Scientist: The target is the PCI domain of yeast 26S proteasome regulatory subunit RPN3: ARYFFYLSKINAIQLDYSTANEYIIAAIRKAPHNSKSLGFLQQSNKLHCCIQLLMGDIPELSFFHQSNMQKSLLPYYHLTKAVKLGDLKKFTSTITKYKQLLLKDDTYQLCVRLRSNVIKTGIRIISLTYKKISLRDICLKLNLDSEQTVEYMVSRAIRDGVIEAKINHEDGFIETTELLN

The starting nanobody, numbered sequentially, is: QVQLVESGGGMVQPGGSLRLSCAASGFTLYDYELSWVRRAPGKGPEWVSTIVILWDFTSYADSVKGRFTISRDNAKNTLYLQMNSLKPEDTALYYCTAEEIFFPWSSTGPDEYWGQGTQVTVSS

The predicted pose of the binder on its target:
């Protein structure tokens, strides 16, 4: 079980989240489900949550309500909500408030990576909500520090296929593109 | 209904101490993530400290670490911030906040409550 846990962590660090997910599921499945294994199962579920989020999946609420997991998973529950809602302010607050615990869990660096997922989700939600919106308004809605940062992140989101939109660089807005019927 | 009422602010000389209180009503402290946040003149909100009773967890901003202590009294349903070795930079309006730890997945986010704040002024 611990062998699969470490293989999962190595693959996640190396950005292979699909492989990391297979290994962490195997680690959890093969571990004894008794009181001696509780600490390992808690640690494994923490890593599993991070991997799912990095893959773009949102764990169900039942994942956080598993027997003997609620307390140990609390920071990861807050991170999951921030990712789900595209709430960068909540994400940053959670990382700051729980930094020491995330370092103890050895998940801090993986959790910090979720910032880009939070921003991408926020941009996607905005694109589904507005036909046309200024870069300044996006900056304010996502609590980002500059319109240049917004322009870069939106450009990247368009390139990666997260949203379908055009940027008007001269006038500082984006306009979503509709598909022909 | 939920209310948070801060008290204990005032004027103090550099190096002095103050203890802020936050009396909570309409909920028990146990179910909430509790924080102190401050707003200095002309600046945005700055997180100071957090306590989660359920998790026996406390954390502090680097700027106050070692000088401030967050605590609570469950019998009085009251949150405290002990502030020692105060500096002029600590001058701010101090808010107590509470955020629901668990909330329905369908909600837009946890309910977050703020008090009206208590003023702390550190000057010679």
């Amino acid at each position: 079980a611990r062998y699969f846990f470490y293989l999962s962590k190595i693959n996640a660090i190396q950005l292979d989240y699909s492989t990391a997910n297979e290994y962490i599921i195997a680690a959890i499945r093969k571990a004894p489900h008794n009181s001696k294994s509780l600490g390992f199962l808690q640690q494994s579920n923490k890593l599993h949550c991070c991997i799912q989020l990095l893959m773009g999946d949102i764990p169900e609420l039942s994942f956080f309500h598993q027997s003997n997991m609620q307390k140990s998973l609390l920071p990861y529950y807050h991170l999951t909500k921030a990712v789900k809602l595209g709430d960068l302010k909540k994400f940053t607050s959670t990382i700051t408030k729980y930094k020491q615990l995330l370092l103890k869990d050895d998940t801090y660096q993986l959790c910090v990576r979720l910032r880009s997922n939070v921003i991408k989700t926020g941009i996607r939600i905005i694109s589904l909500t507005y036909k046309k919106i200024s870069l300044r308004d996006i900056c304010l809605k996502l609590n980002l520090d500059s319109e240049q940062t917004v322009e870069y992140m939106v450009s990247r989101a368009i390139r990666d296929g997260v949203i379908e939109a055009k940027i008007n660089h001269e006038d500082g807005f984006i306009e979503t593109t509709e598909l022909l019927n | 209904q939920v209310q948070l009422v801060e008290s204990g602010g005032g004027m103090v000389q550099p190096g002095g101490s103050l203890r802020l209180s936050c009396a909570a009503s309409g909920f028990t402290l146990y179910d909430y993530e509790l924080s102190w946040v401050r707003r200095a003149p002309g600046k945005g909100p700055e997180w100071v400290s957090t306590i989660v009773i359920l998790w026996d967890f406390t954390s502090y901003a680097d700027s106050v670490k070692g000088r401030f202590t967050i605590s609570r009294d469950n019998a009085k349903n009251t949150l405290y911030l002990q502030m020692n070795s105060l500096k002029p930079e600590d001058t701010a309006l101090y808010y107590c906040t509470a955020e629901e730890i668990f909330f329905p997945w369908s909600s837009t986010g946890p309910d977050e409550y703020w008090g009206q704040g208590t003023q702390v002024t550190v000057s010679s």

Colleague: All structures and outcomes here are computed predictions, not measurements.

Scientist: The first mutant is S59→E/E99→W/F102→T, in CDR2 and CDR3. The start has no reliable pose, so its contacts are unknown. A help, a hindrance, or neither?

Colleague: A predicted hindrance. The mutant cannot be placed reliably either, so contacts offer no explanation.

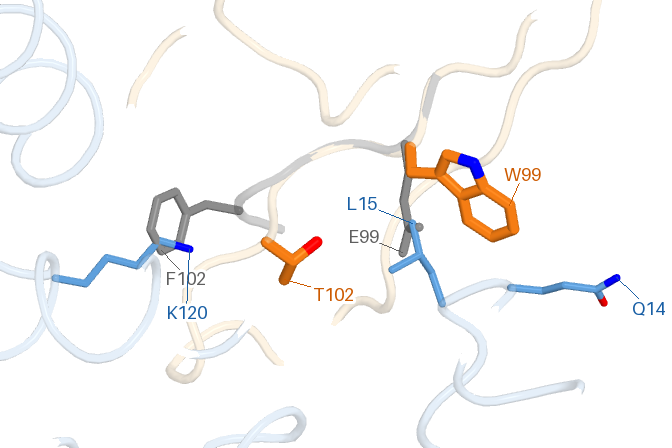
E99→W/F102→T near target Q14, L15 and K120, with the old binder overlaid on the new pose, old side chains gray, new ones orange and target residues blue. Only one of the repeated predictions is pictured each time, with dashes for its possible hydrogen bonds; the discussion ignores those that don't recur across predictions.

Scientist: From the start again, gain, loss or no change from S59→D/S107→E/T108→M, in the same loops?

Colleague: A predicted loss. It adds negative charge, but without a trustworthy pose I cannot blame that. The start remains the current lead.

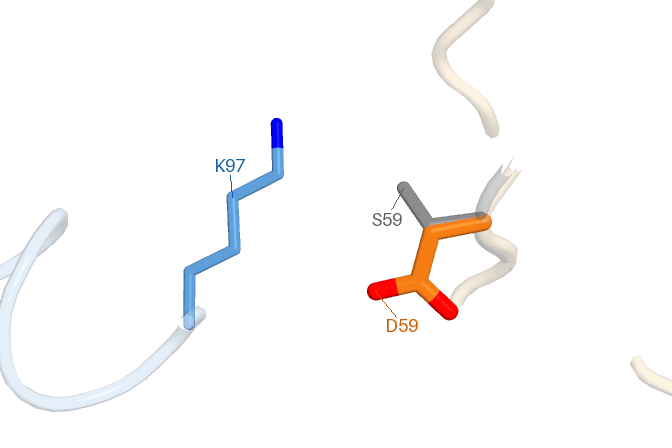
S59→D near target K97, with the old binder overlaid.

Scientist: Would W55→F in CDR2 with P104→D in CDR3 make binding worse or better?

Colleague: Better, in the prediction, and this becomes the current lead. A credible pose appears, with F55 against target Q70, K71 and L74 and a backbone hydrogen bond to K71. D104 makes no lasting contact, though removing proline may let CDR3 change shape. Either swap could be responsible.

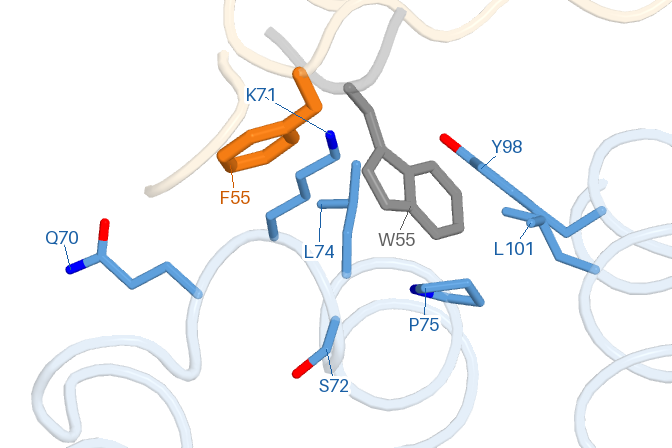
W55→F among target Q70, K71 and L74.

Scientist: Take F55→W/F102→H. F55 has those contacts, and F102 in CDR3 rests on target H65 and Q70. Which binds more tightly, mutant or current lead?

Colleague: The lead, by a wide predicted margin. The pose becomes uncertain. Polar histidine may pack less well than phenylalanine, but the swaps are not separated.

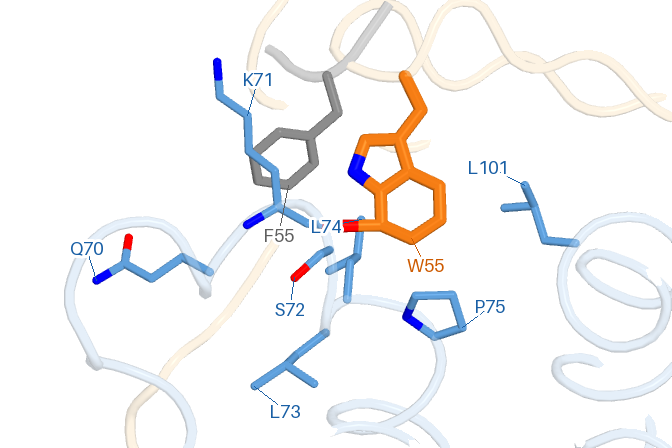
F55→W beside target Q70, K71 and L74.

Scientist: What is your verdict on L29→F/V52→I/F57→Y? L29 in CDR1 has no steady partner. In CDR2, V52 meets target L74, and F57 meets target Y98 and L101.

Colleague: A large predicted hindrance, with no dependable pose. Each swap adds bulk, so crowding is possible, but no contacts show it.

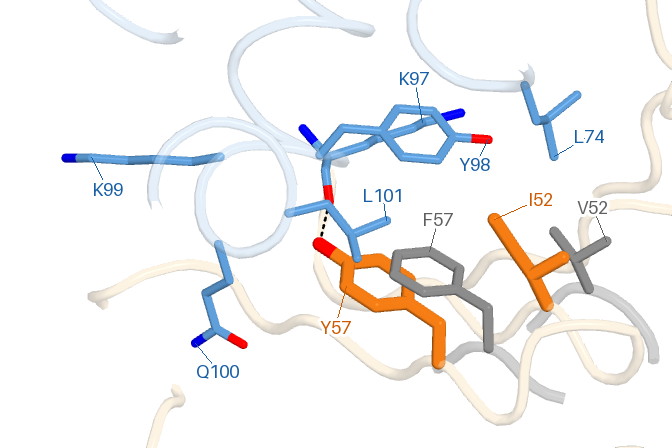
V52→I/F57→Y near target L74, Y98 and L101.

Scientist: Next is E33→S/W105→E. E33 in CDR1 hydrogen-bonds to target H78 and Y98 and forms a salt bridge with K97. W105 in CDR3 lies against target L61, F64, Y77, T80, K81 and K84. Gain or loss?

Colleague: A large predicted loss, and the binder's placement is unclear. Serine lacks the charge and reach of E33, while glutamate probably cannot replace a broad aromatic ring against those helices.

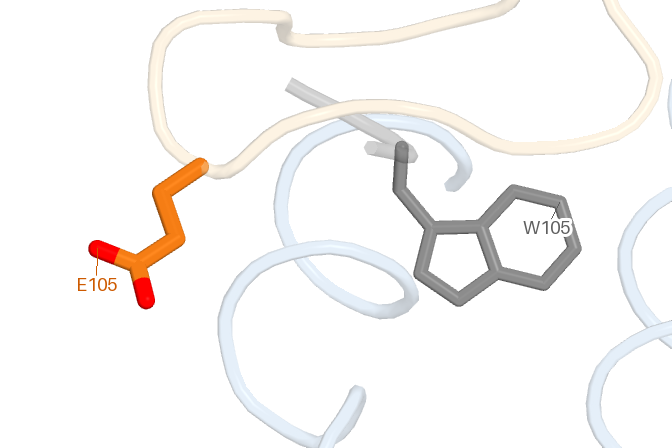
W105→E with the old binder overlaid and no target residue within drawing range.

Scientist: Would F57→Y/D104→S be worse or better? F57 sits on target Y98 and L101, while D104 has no stable contact.

Colleague: Worse, as modelled. Y57 keeps that packing and adds a hydrogen bond to the target K97 backbone, and S104 stays unengaged. The contacts do not explain the decline.

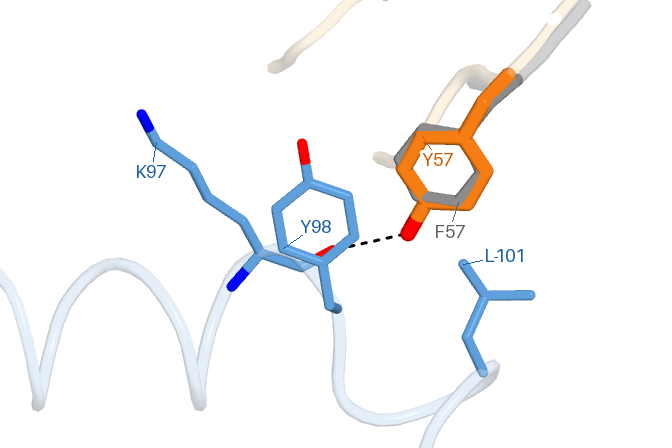
F57→Y beside target K97, Y98 and L101.

Scientist: Compare I101→P/W105→Q with the current lead. In CDR3, I101 grazes target L74 and Y77, and W105 covers its helical patch. Which binds more tightly?

Colleague: The lead is predicted to. P101 has no steady contact, while Q105 touches target L61 and hydrogen-bonds to H65. The pose shifts: binder F103 settles on target F64, H65 and Q70, but V52 leaves target L74, and F55 and F103 lose their backbone hydrogen bonds. Proline's rigidity or the missing ring may rearrange the loop.

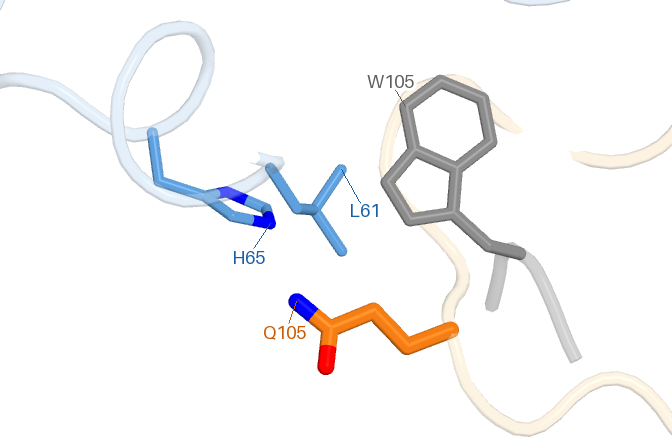
W105→Q near target L61 and H65, with the old binder overlaid.

Scientist: Does E33→L/F57→W/F102→Q help or hinder? E33 bonds to target H78, K97 and Y98, F57 covers target Y98 and L101, and F102 meets target H65 and Q70.

Colleague: It is predicted to hinder greatly, leaving no convincing pose. Leucine cannot make glutamate's polar bonds, a plausible cause, although both aromatic contacts change too.

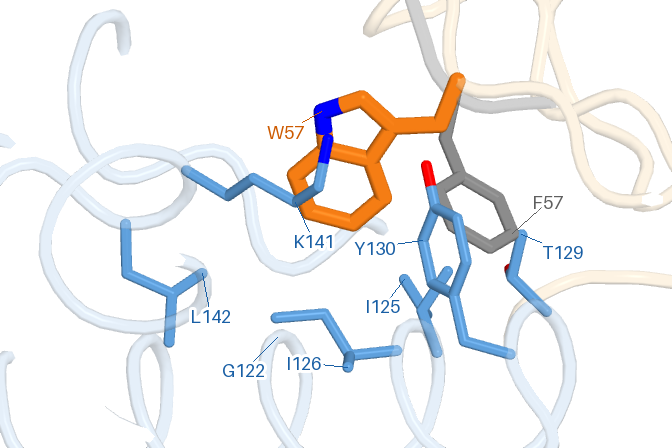
F57→W near target I125, I126 and Y130, with the old binder overlaid.

Scientist: Gain, loss or no change from E33→L/S35→W/W105→I? Besides the E33 bonds and W105 packing, this involves S35 in CDR1, which brushes target K97.

Colleague: A large computed loss, with the pose unresolved. Removing polar bonds and a large ring could suffice, and tryptophan may not fit where serine sits.

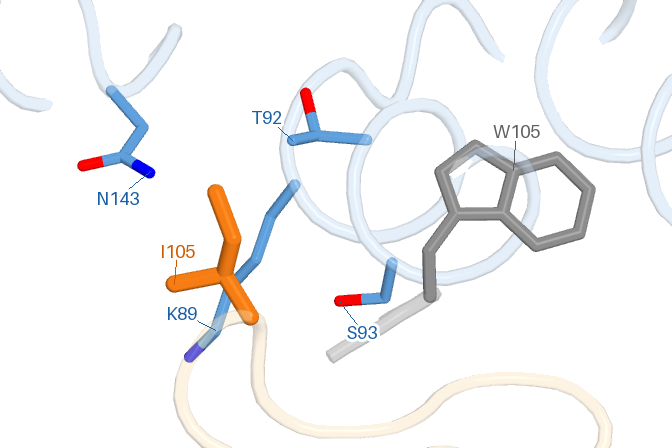
W105→I near target K89, T92 and S93, with the old binder overlaid.

Scientist: F57→E/F102→H replaces the rings lying on target Y98 and L101 and on target H65 and Q70. Worse or better?

Colleague: Much worse, by prediction, and no clear pose emerges. Both replacements are more polar, and a charge at binder position 57 probably suits its hydrophobic neighbours poorly.

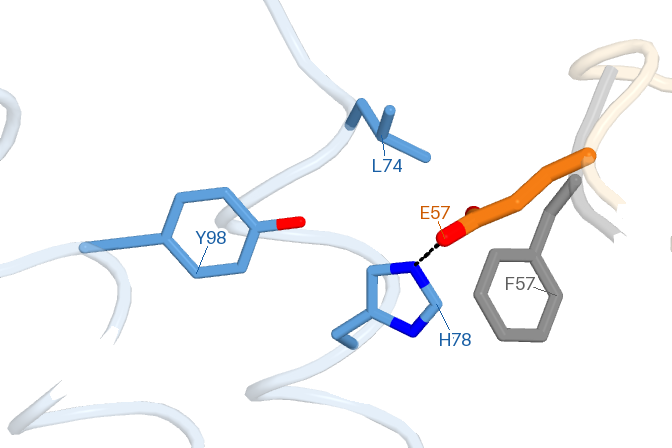
F57→E near target L74, H78 and Y98, with the old binder overlaid.

Scientist: V52→N/F55→Y/F57→Y alters the CDR2 residues covering target Q70, K71, L74, Y98 and L101. Which binds more tightly, this or the current lead?

Colleague: The lead, by far, in the predictions. The mutant has no reliable placement. Asparagine may be a poor partner for target L74, though that swap is not isolated.

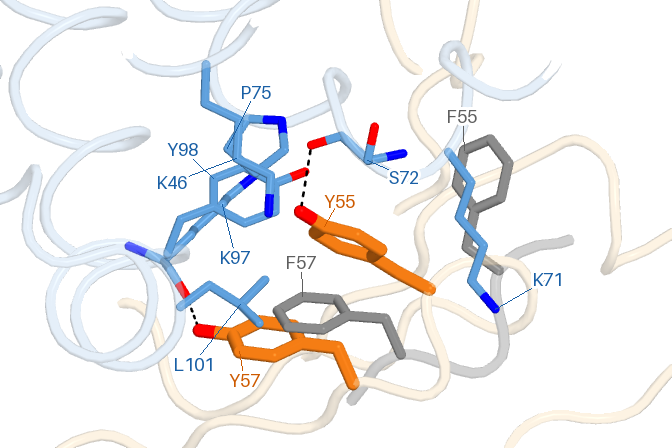
F55→Y/F57→Y near target K71, Y98 and L101.

Scientist: Your verdict on those two tyrosines with a CDR3 swap, F55→Y/F57→Y/F103→R? F103 leans on target K81 and has a backbone hydrogen bond to Y77.

Colleague: Neither help nor hindrance is predicted, so the lead stays. Y55 touches target K71 and L74, Y57 bonds to the target K97 backbone, and R103 keeps the backbone bond, which presumably needs no ring. V52 loses target L74, while W105 gains target I58 and a hydrogen bond to Y77. These changes may cancel.

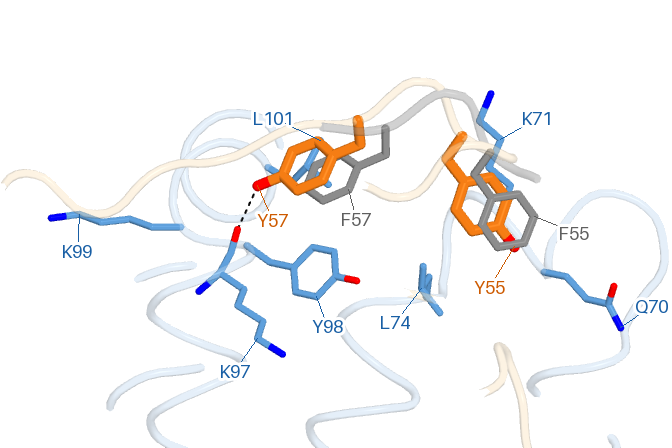
F55→Y/F57→Y among target K71, L74, K97 and Y98.

Scientist: Gain or loss from E33→Q/T50→Q? E33 pairs with target K97, which T50 in CDR2 only skims.

Colleague: A large predicted loss, without a trustworthy pose. Glutamine keeps glutamate's size but drops its charge, suggesting the salt bridge matters. Crowding from Q50 is another possibility.

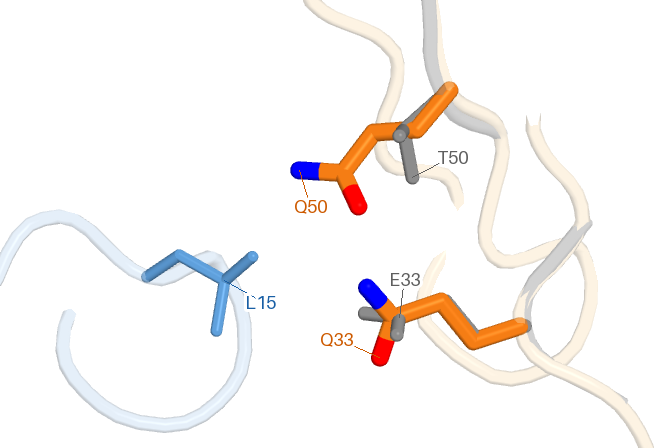
E33→Q/T50→Q near target L15, with the old binder overlaid.

Scientist: Would F102→L/W105→Q be worse or better? F102 contacts target H65 and Q70, and W105 the patch around target F64 and Y77.

Colleague: Worse, as computed, and the pose is uncertain. Removing both rings probably leaves CDR3 too little packing surface.

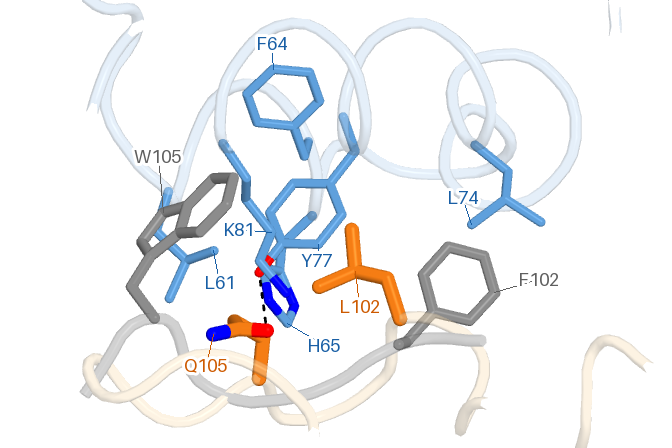
F102→L/W105→Q near target F64, H65 and Y77, with the old binder overlaid.

Scientist: Compare L54→K/F57→Y/I101→L with the current lead. L54 in CDR2 has no steady contact, F57 covers target Y98 and L101, and I101 grazes target L74 and Y77. Which binds more tightly?

Colleague: The mutant, by a large predicted margin, making it the current lead. Binder L101 now packs against target L74, Y57 adds its bond to the target K97 backbone, and K54 brushes target Q70, although F103 leaves target K81. Leucine's branching may fit better than isoleucine's, but no swap earns sole credit.

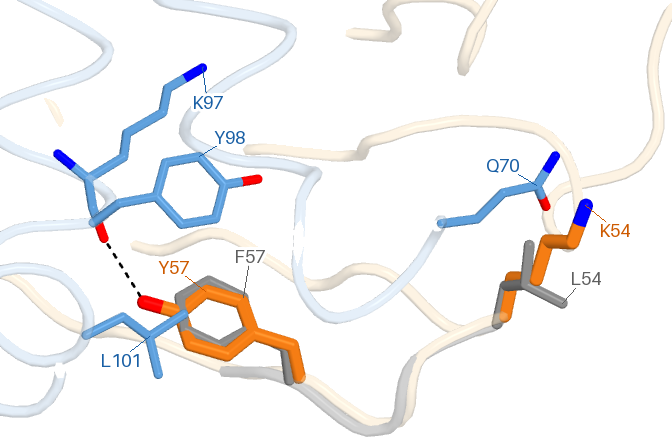
L54→K/F57→Y near target Q70, K97, Y98 and L101.

Scientist: Does F55→W/F102→D help or hinder? F55 still meets target Q70, K71 and L74, and F102 now spans target F64, H65, Q70, L74 and Y77.

Colleague: Neither, really, in the prediction, so the lead stands. W55 preserves the contacts, but D102 only skims target H65 and Y77. V52 loses its packing, and Y57 and S59 lose their bonds to target K97. Perhaps CDR3 compensates: F103 reaches target L74, D104 makes a backbone bond to target Y77, and W105 adds target I58.

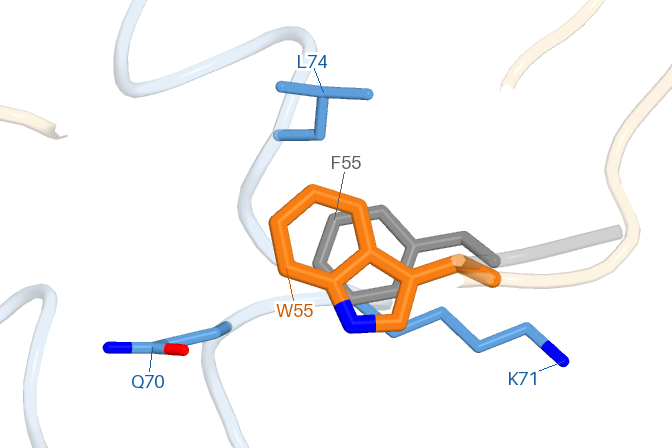
F55→W against target Q70, K71 and L74.

Scientist: Gain, loss or no change from F102→M/W105→L/E112→Q? Both rings pack broadly, and E112, also in CDR3, forms a salt bridge with target K97.

Colleague: A large predicted loss. M102 retains only target Y77, and L105 and Q112 make no lasting contact, though F103 picks up target Q70, L73 and L74. Lost aromatic packing is the likely cost.

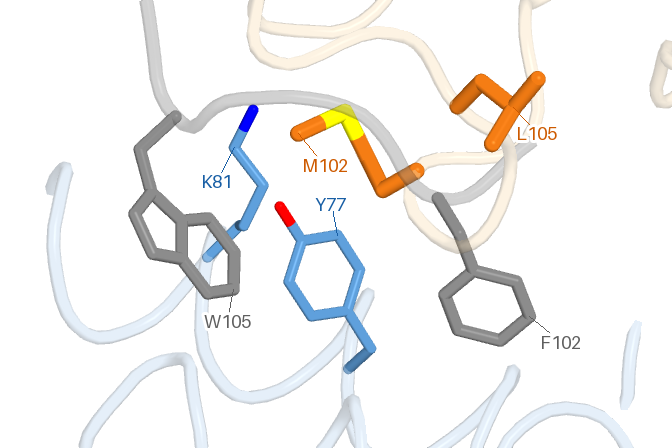
F102→M/W105→L near target Y77 and K81, with the old binder overlaid.

Scientist: Would F103→K/E112→Q be worse or better? F103 has its backbone bond to target Y77, and E112 that salt bridge.

Colleague: Better, as modelled, so both swaps are kept. K103 retains the backbone bond, Q112 just brushes target K97, and W105 extends onto target I58 and E60. The wider packing may outweigh the lost bridge, but I cannot say which swap drives it.

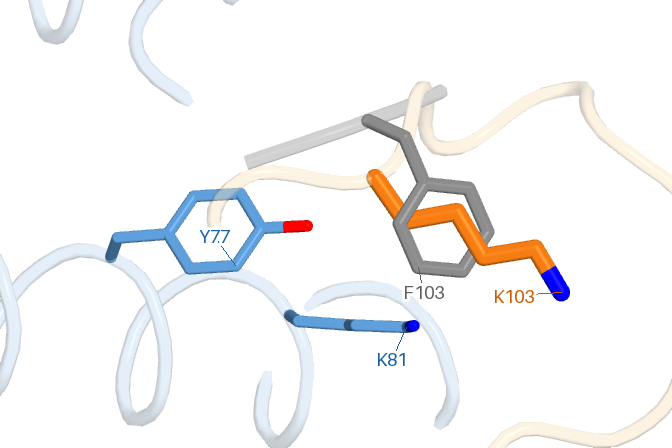
F103→K beside target Y77 and K81.

Scientist: Which design is best overall?

Colleague: That one, carrying L54→K/W55→F/F57→Y/I101→L/F103→K/P104→D/E112→Q. It ranks far above the start, with a moderately confident predicted interface. Its sequence is: QVQLVESGGGMVQPGGSLRLSCAASGFTLYDYELSWVRRAPGKGPEWVSTIVIKFDYTSYADSVKGRFTISRDNAKNTLYLQMNSLKPEDTALYYCTAEELFKDWSSTGPDQYWGQGTQVTVSS

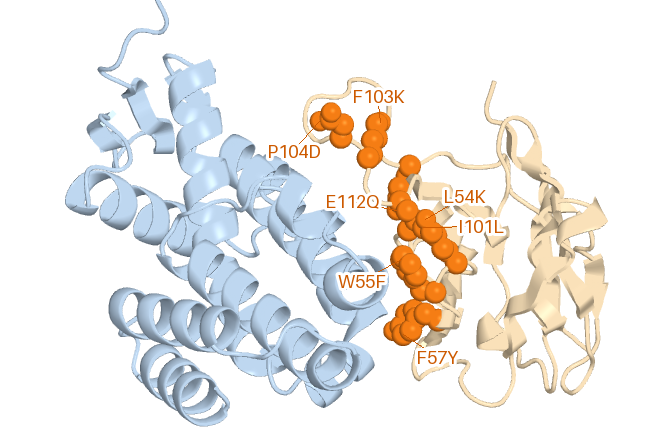
The final complex, with the target pale blue, the binder pale orange and side chains that differ from the start as orange spheres.

Scientist: So what does this target want from a binder?

Colleague: The predictions favor broad packing against its helices. That means tryptophan at binder position 105 against target L61, F64 and Y77, aliphatic V52 and L101 with an aromatic residue at 55 around target L74, and Y57 on target Y98 and L101. Binder F102 also packs widely, though one mutant tolerates aspartate there. Position 103 bonds through its backbone and accepts lysine or arginine.

They also favor acids facing certain target lysines: binder E33 with K97, E99 with K90 and D111 with K81. The acid at 112 appears dispensable.

Because the swaps come in groups, these preferences are inferences. Still, the predictions argue against replacing E33, shrinking W105, changing V52 or putting a charge at 57, since every mutant that does so falls behind.